# Designing a minibinder against TsaE

The target was the bacterial tRNA threonylcarbamoyladenosine biosynthesis protein TsaE.

Target sequence: MEDLLLHSKSPSETIRLGKRIGKRLQEGDVIALVGELGTGKTQLIKGLASGVGVKRASYLTSPSFVLVNEYIGKIPFYHIDLYRIKDEREAEGLGLEDYFQGKGVTAIEWADKIPSLLPVELLSISLYYTGKQTRSIELVAKGERYEELLNTLRSELRVLGSESLF

Starting binder: LLTRRQVNEYRAARVAMVARQNPGLRLAVEVTERRLPADDPDQALLLVRVSVTVTDPDGNEELERHTFFARLRVADADAN

Computed backbone of the complex, before any changes:
């Protein structure tokens, strides 16, 4: 299991990081996002969708109910937001696992609300406040596919040469 | 849990938002309901699934689909 810790100085940098990750995503990838309200989960997901090729990713928004938004990029992109879920019981029976097993990329906000429903292998991304507009973004790979993804991202970022550049 | 009125109001607001974000595109709205199992009929829930599909102007290609869920208690289905 390998971690990658990144820093973002602005919402724009968070979106750019998401885009770099999104360009490396492939069919069946599941991204679990965790973080306090307002840390930038939706901004990162806008980046992910853009990287997968969703044309109007800037219009992506977080809903007030359990929502699944499906977008068409190079492959399908599924955005699930569990903000309104009180516990796993409310998520059971919604058919969310069909997205995880589907042919697209699934990005899940508030994924820690359904720990038992998530796939064993996934990319976990945790966002933390470090300042008013600055964030710490921790990527944790669970599974060989995601370890390879993180290794690719590390190599790409090393070539760019800056901890603040995405 | 929500009332039927609240679900309908939310549905209308979301459809309007999707329409504003996708000018010139076709929208289709599908609403389905499924009764969730319950031991007590008075505690029975309905799962309401609302899907808004965005297609190109000619209706040939699905571009986006926005799905949201609401749970209603059967006894609350007609509440204002």
């Amino acid at each position: 299991m390998e971690d990658l810790l990144l820093h973002s100085k602005s919402p724009s940098e968070t979106i750019r990081l998401g885009k770099r990750i999104g360009k490396r995503l492939q069919e069946g990838d599941v991204i679990a996002l965790v973080g306090e309200l307002g840390t930038g989960k939706t901004q990162l997901i806008k980046g992910l969708a853009s990287g997968v090729g969703v044309k109007r990713a800037s219009y992506l928004t977080s809903p007030s109910f359990v929502l699944v938004n499906e977008y068409i990029g190079k492959i399908p992109f599924y955005h699930i937001d569990l903000y309104r879920i009180k516990d796993e019981r409310e998520a059971e029976g919604l058919g969310l696992e069909d997205y995880f097993q589907g042919k697209g990329v699934t990005a899940i906000e508030w994924a820690d609300k359904i720990p038992s429903l998530l796939p064993v292998e996934l990319l976990s991304i945790s966002l933390y406040y470090t300042g008013k507009q600055t964030r710490s973004i921790e990527l944790v790979a669970k599974g060989e596919r995601y370890e390879e993804l993180l290794n690719t991202l590390r190599s790409e970022l090393r070539v760019l040469g800056s901890e603040s550049l995405f | 849990l929500l009332t039927r009125r609240q679900v309908n109001e939310y549905r209308a607001a979301r459809v309007a938002m999707v329409a504003r974000q996708n000018p010139g595109l076709r929208l289709a709205v599908e609403v389905t309901e499924r009764r969730l199992p319950a031991d007590d009929p008075d505690q029975a829930l309905l799962l309401v699934r609302v899907s808004v599909t965005v297609t190109d102007p000619d209706g040939n290609e699905e571009l986006e689909r926005h799905t949201f869920f609401a749970r209603l208690r059967v006894a609350d289905a007609d509440a204002n």

All structures and effects on binding described here were predicted by computer, and none was measured.

## Helix 1 and the pairing strand

The first design carried M17V, at a position in the binder's helix 1 where methionine had no consistent contact with the target. Predicted affinity was essentially unchanged. Valine found no partner either, and the starting sequence remained the working design.

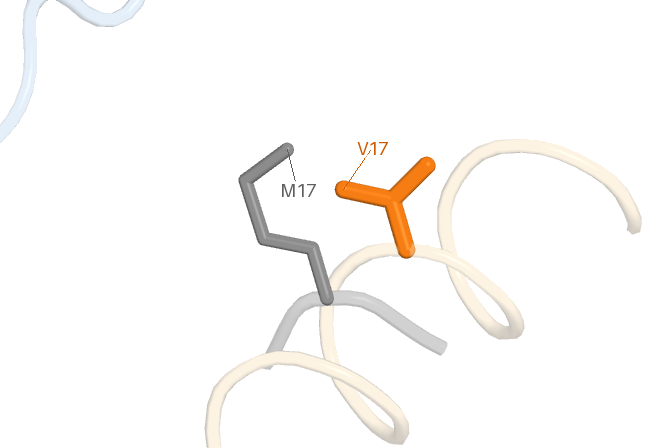
M17V, with the old side chain in gray and the new one in orange; target residues, blue in these close-ups, are too distant to be drawn here. Throughout, dashed lines are the polar contacts of just the one model drawn; the text counts only contacts that most of the models share.

L63E altered the binder's strand 3, where the leucine backbone hydrogen-bonded to that of target I72. Predicted affinity was far higher, and this became the working design. Glutamate kept the bond and also packed against I72. The binder shifted, adding a backbone bond from its T67 to target L67 and contacts from its F68 and F69 to target F65 and E90, while its R34 let go of target G93. The gain may have come from this reseating of the strand, since the new charge formed no salt bridge.

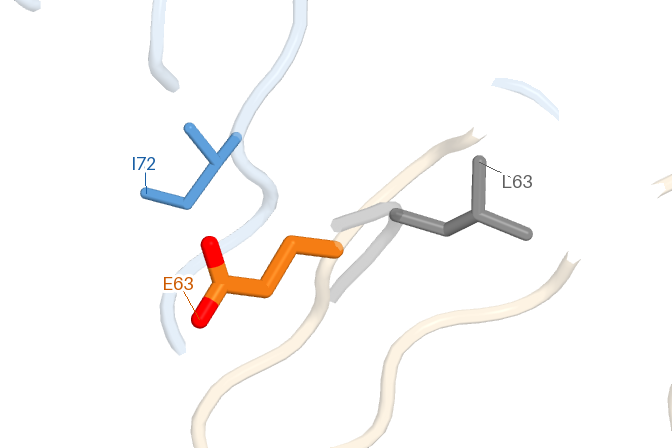
L63E beside target I72.

Back on the helix, Q21N shortened a glutamine that lay against target Y59. The design had lower predicted affinity and was set aside. Asparagine still reached Y59, and binder R14 met target V66, but binder L47 and F68 lost their packing with target L94 and F65. Those distant hydrophobic losses may have been the cost.

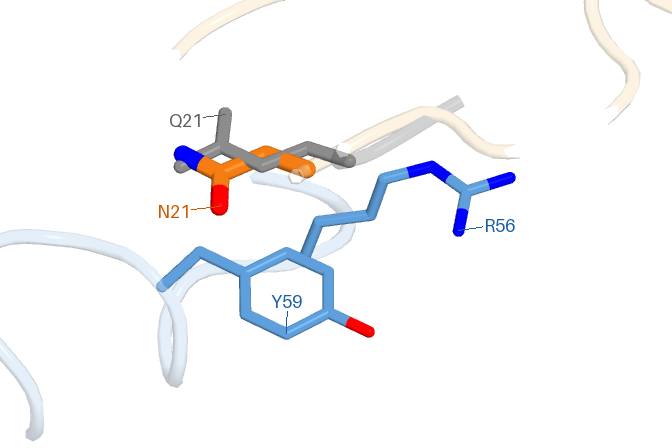
Q21N with target R56 and Y59.

Q21W put a large aromatic side chain at the same site beside target Y59. Predicted affinity stayed level, so glutamine was retained. Tryptophan also rested on Y59, and its extra surface apparently added little.

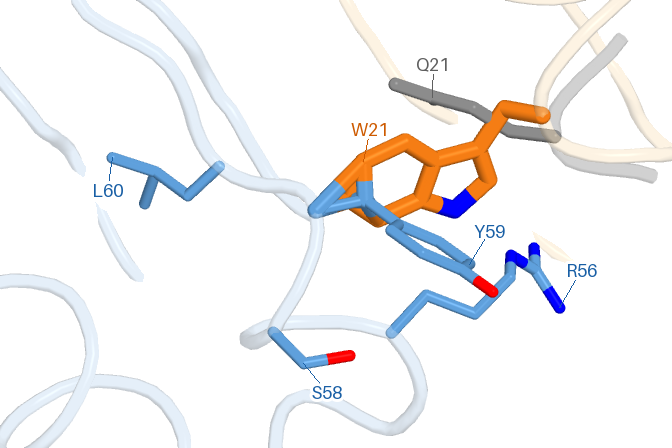
Q21W with target R56, S58, Y59 and L60.

## Along strand 3 and its neighbours

R65D+R71E reversed two charges on the binder. R65 had paired with target E70 through both a backbone bond and a salt bridge, while R71 had formed a salt bridge with target E90 and lain against target K86. Predicted affinity fell steeply, and the binder could no longer be placed reliably. Acids facing two target glutamates would probably be repelled, although the effects of the two substitutions could not be separated.

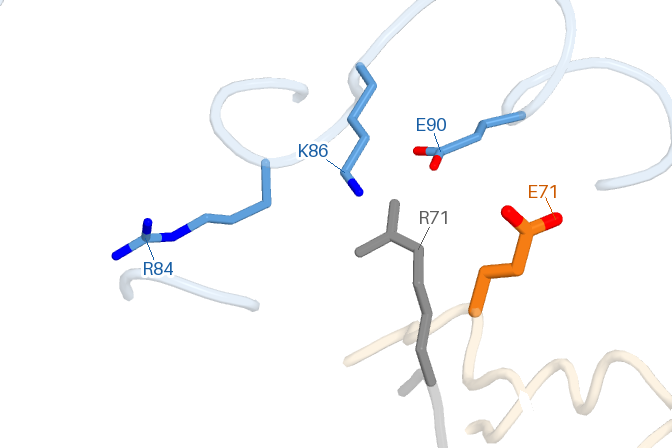
R71E with target R84, K86 and E90.

L2W+R65N enlarged a binder loop residue that touched target F65 and put a neutral amide in place of the arginine bridged to target E70. This design had far lower predicted affinity and no dependable binding geometry. Loss of the E70 salt bridge was a plausible cause shared with the previous design, but the bulky tryptophan could also have contributed. Neither pair was kept.

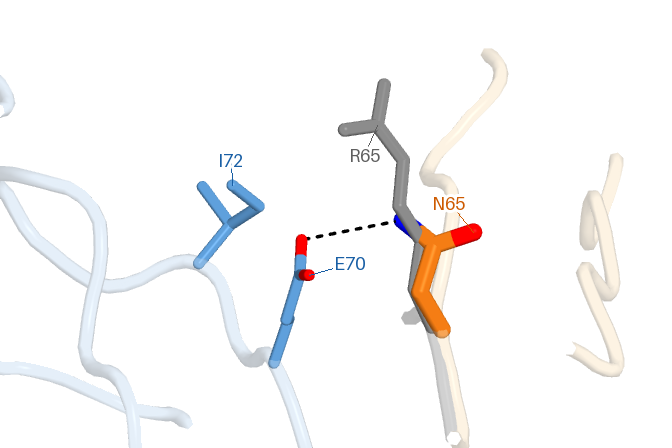
R65N with target E70 and I72.

Next came N22H+F69L. The binder's N22, in a loop, had hydrogen-bonded to target R56, and its F69 had sat among target L67, I85, E90 and L94. Predicted affinity rose, and both substitutions entered the working design. Histidine touched R56 without the hydrogen bond, while leucine gave up the ring's packing and made a backbone bond to target F65. Binder Y10 also gained a hydrogen bond to the backbone of target S64. A smaller residue at 69 may have let the strand settle, but neither substitution was tested alone.

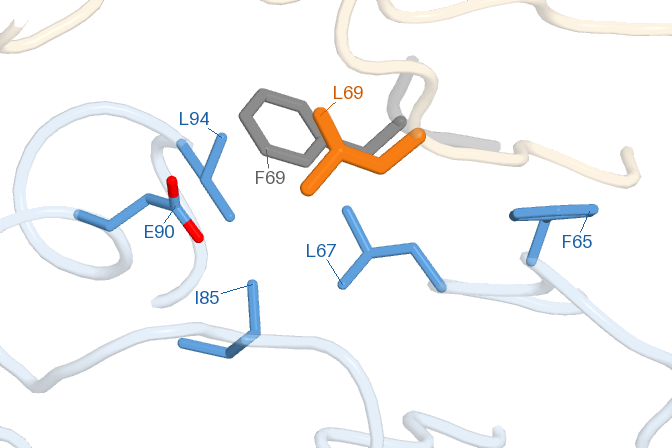
F69L among target F65, L67, I85, E90 and L94.

E62K reversed the charge of a binder glutamate that formed a salt bridge with target K55. The result was a much lower predicted affinity, and glutamate stayed. Lysine lay against target I72 instead, and among other rearrangements binder H22 and L47 lost touch with target R56 and L94. A positive charge probably suited the basic K55 and R56 patch poorly.

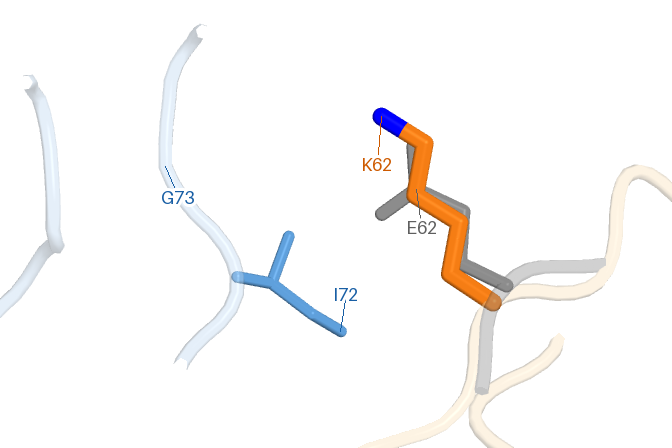
E62K with target I72 and G73, the old binder superposed on the new pose.

E63I+T67S changed two binder residues that paired with the target backbone, E63 with I72 and T67 with L67 and V68. Predicted affinity dropped sharply, and the pair was discarded. No trustworthy pose emerged, so contacts could not explain the drop. The design had removed the previously beneficial glutamate, and serine favors strands less than threonine does, so either substitution could have weakened the pairing.

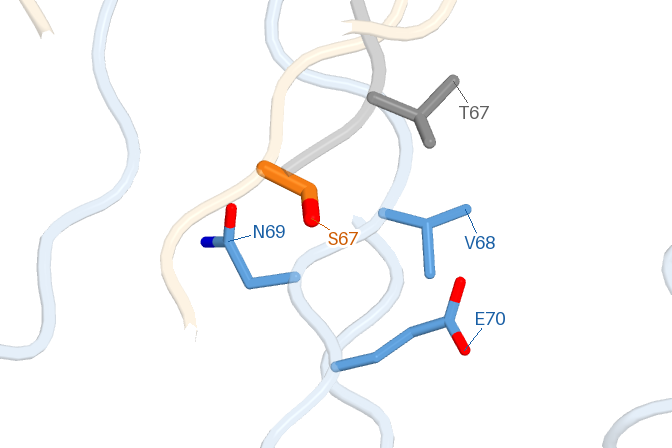
T67S with target V68, N69 and E70, the variant superposed on the earlier design's pose.

L45R+R65S+L69A spanned strands 2 and 3. Binder L45 had touched target E90, R65 had bridged to target E70, and L69 had bonded to the backbone of target F65. Predicted affinity came out lower, leaving the working design as it was. The new arginine hydrogen-bonded to the E90 backbone, serine kept only the backbone bond to E70, and alanine merely grazed target F65 and L67. Binder Y10 also lost its hold on target S64. The added bond seemingly could not repay what the shorter side chains gave up.

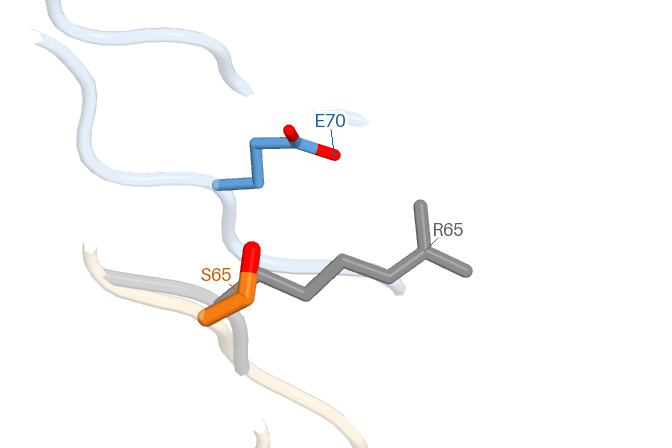
R65S opposite target E70.

## The helix face and surrounding loops

Y10R replaced a binder tyrosine that lay on target S64 and F65 and hydrogen-bonded to the S64 backbone. There was no appreciable change in predicted affinity, and the design was not adopted. Arginine only brushed F65, and binder L2 and L69 lost their contacts with that residue. The contacts did not explain why these losses cost so little.

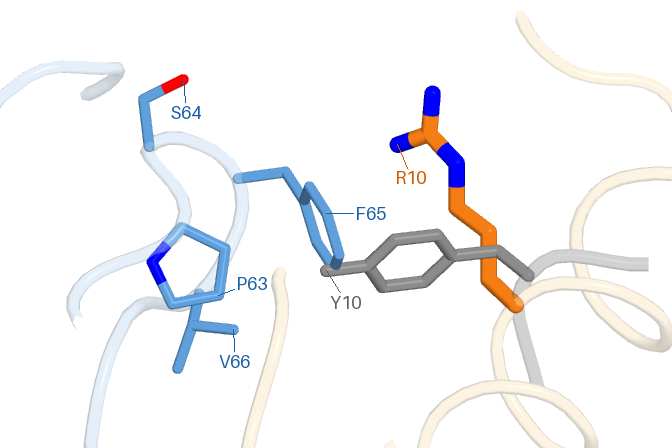
Y10R with target P63, S64, F65 and V66.

Y10R+R14V+Q21N ran along one face of the binder's helix, where Y10 had engaged target S64 and F65, R14 had skimmed target P63 and N69, and Q21 had packed against target Y59 and bonded to its backbone. Predicted affinity was higher, and all three were carried forward. R10 and V14 both lay against F65, although R10 came near the like charge of target R84, and N21 preserved both interactions with Y59. Valine on the aromatic ring was an attractive explanation, since Y10R alone had been neutral and Q21N unfavorable in an earlier background. R14V was never tried by itself, however, so the gain belonged to the combination.

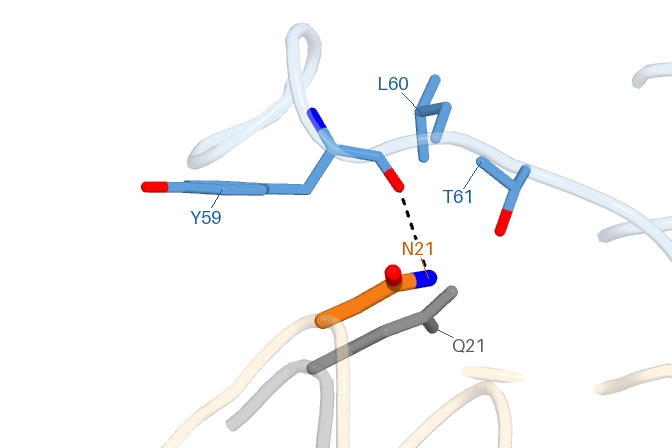
Q21N with target Y59, L60 and T61.

D39E lengthened an acidic binder loop residue that had no regular partner on the target. Predicted affinity hardly moved, and aspartate was kept. Glutamate did reach target R89 to form a salt bridge, but the cost of ordering and desolvating flexible side chains may have cancelled the benefit.

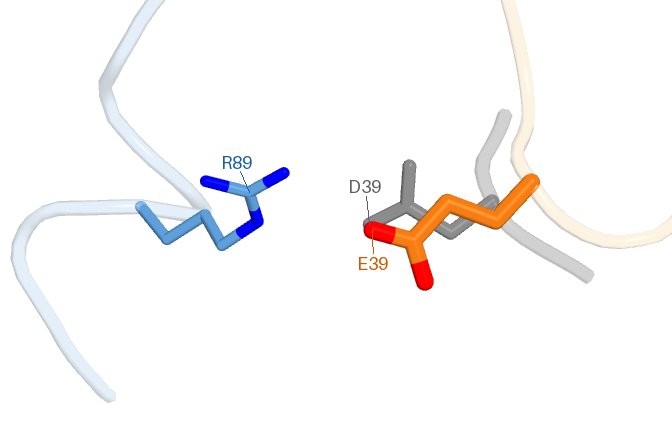
D39E with target R89.

R10Y+L25G restored tyrosine where binder R10 touched target F65, and removed a loop leucine that made no lasting target contact. The design was about equal in predicted affinity and was not taken up. Tyrosine packed against F65 without placing a charge near target R84, and glycine stayed out of contact. Binder A13 gained packing with F65 and H22 a hydrogen bond to target R56, while E62 lost its salt bridge to target K55. These changes may have offset one another.

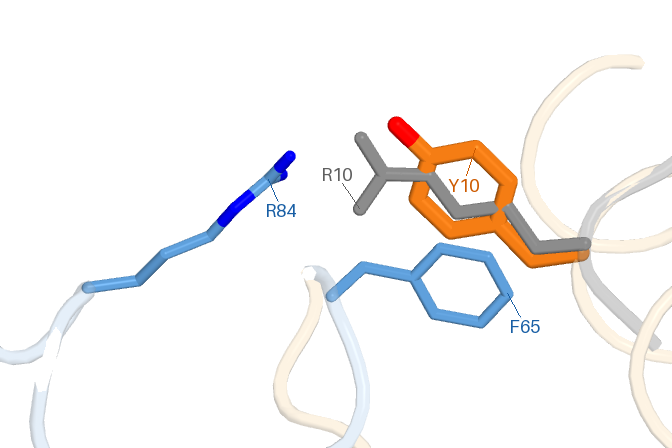
R10Y with target F65 and R84.

R10I+H22D+R49D altered the binder's contact with target F65 at position 10, a histidine lightly touching target R56, and a strand 2 arginine bridged to target E70. Predicted affinity was far lower, and the working design stood. None of the new residues held a steady contact. Binder V14 also left F65 and N21 lost its bond to target Y59, although binder E64 gained a salt bridge to R56. A loosened helix and an acid near E70 were both plausible causes.

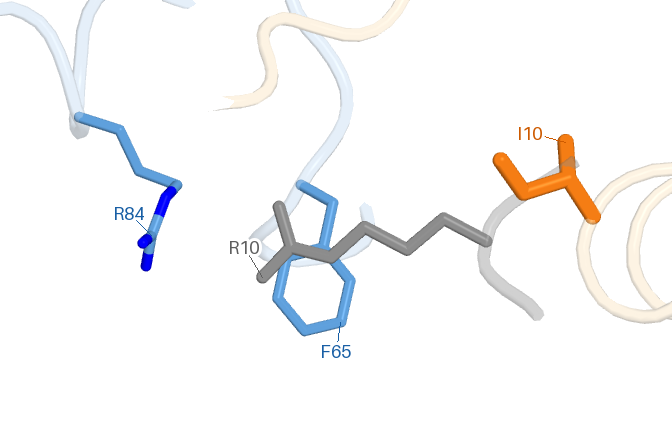
R10I with target F65 and R84.

## The whole interface

The best design carried Y10R+R14V+Q21N+N22H+L63E+F69L. Its predicted affinity was far higher than that of the starting binder, and its interface was modelled with confidence.

Final binder: LLTRRQVNERRAAVVAMVARNHPGLRLAVEVTERRLPADDPDQALLLVRVSVTVTDPDGNEEEERHTFLARLRVADADAN

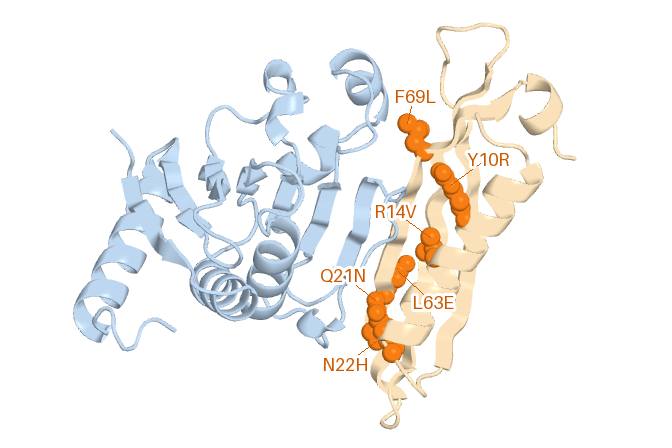
The final complex, with the target in pale blue, the binder in pale orange and the side chains that differ from the start as orange spheres.

Overall, the predictions favored a binder strand paired with the target backbone from L67 to I72, through binder positions 63, 65 and 67. Glutamate at 63 was the only substitution to raise predicted affinity on its own. Around that strand, the favored charges complemented the target: an acid at binder 62 for K55, arginines at 49 and 65 for E70, and an arginine at 71 for E90.

Packing centered on target F65, which in the best design met binder R10, V14 and F68, with tyrosine also tolerated at 10. Binder L69 offered a medium-sized hydrophobic side chain to target L94, M17 covered target T61 and P63, and an amide at 21 engaged target Y59.

The predictions argued against lysine at binder 62. They also disfavored every design that replaced R65, put an acid at 49 or 71, or changed E63 and T67 together, although each of those carried several substitutions. Extra bulk at 21 and an added salt bridge from loop position 39 brought no predicted benefit.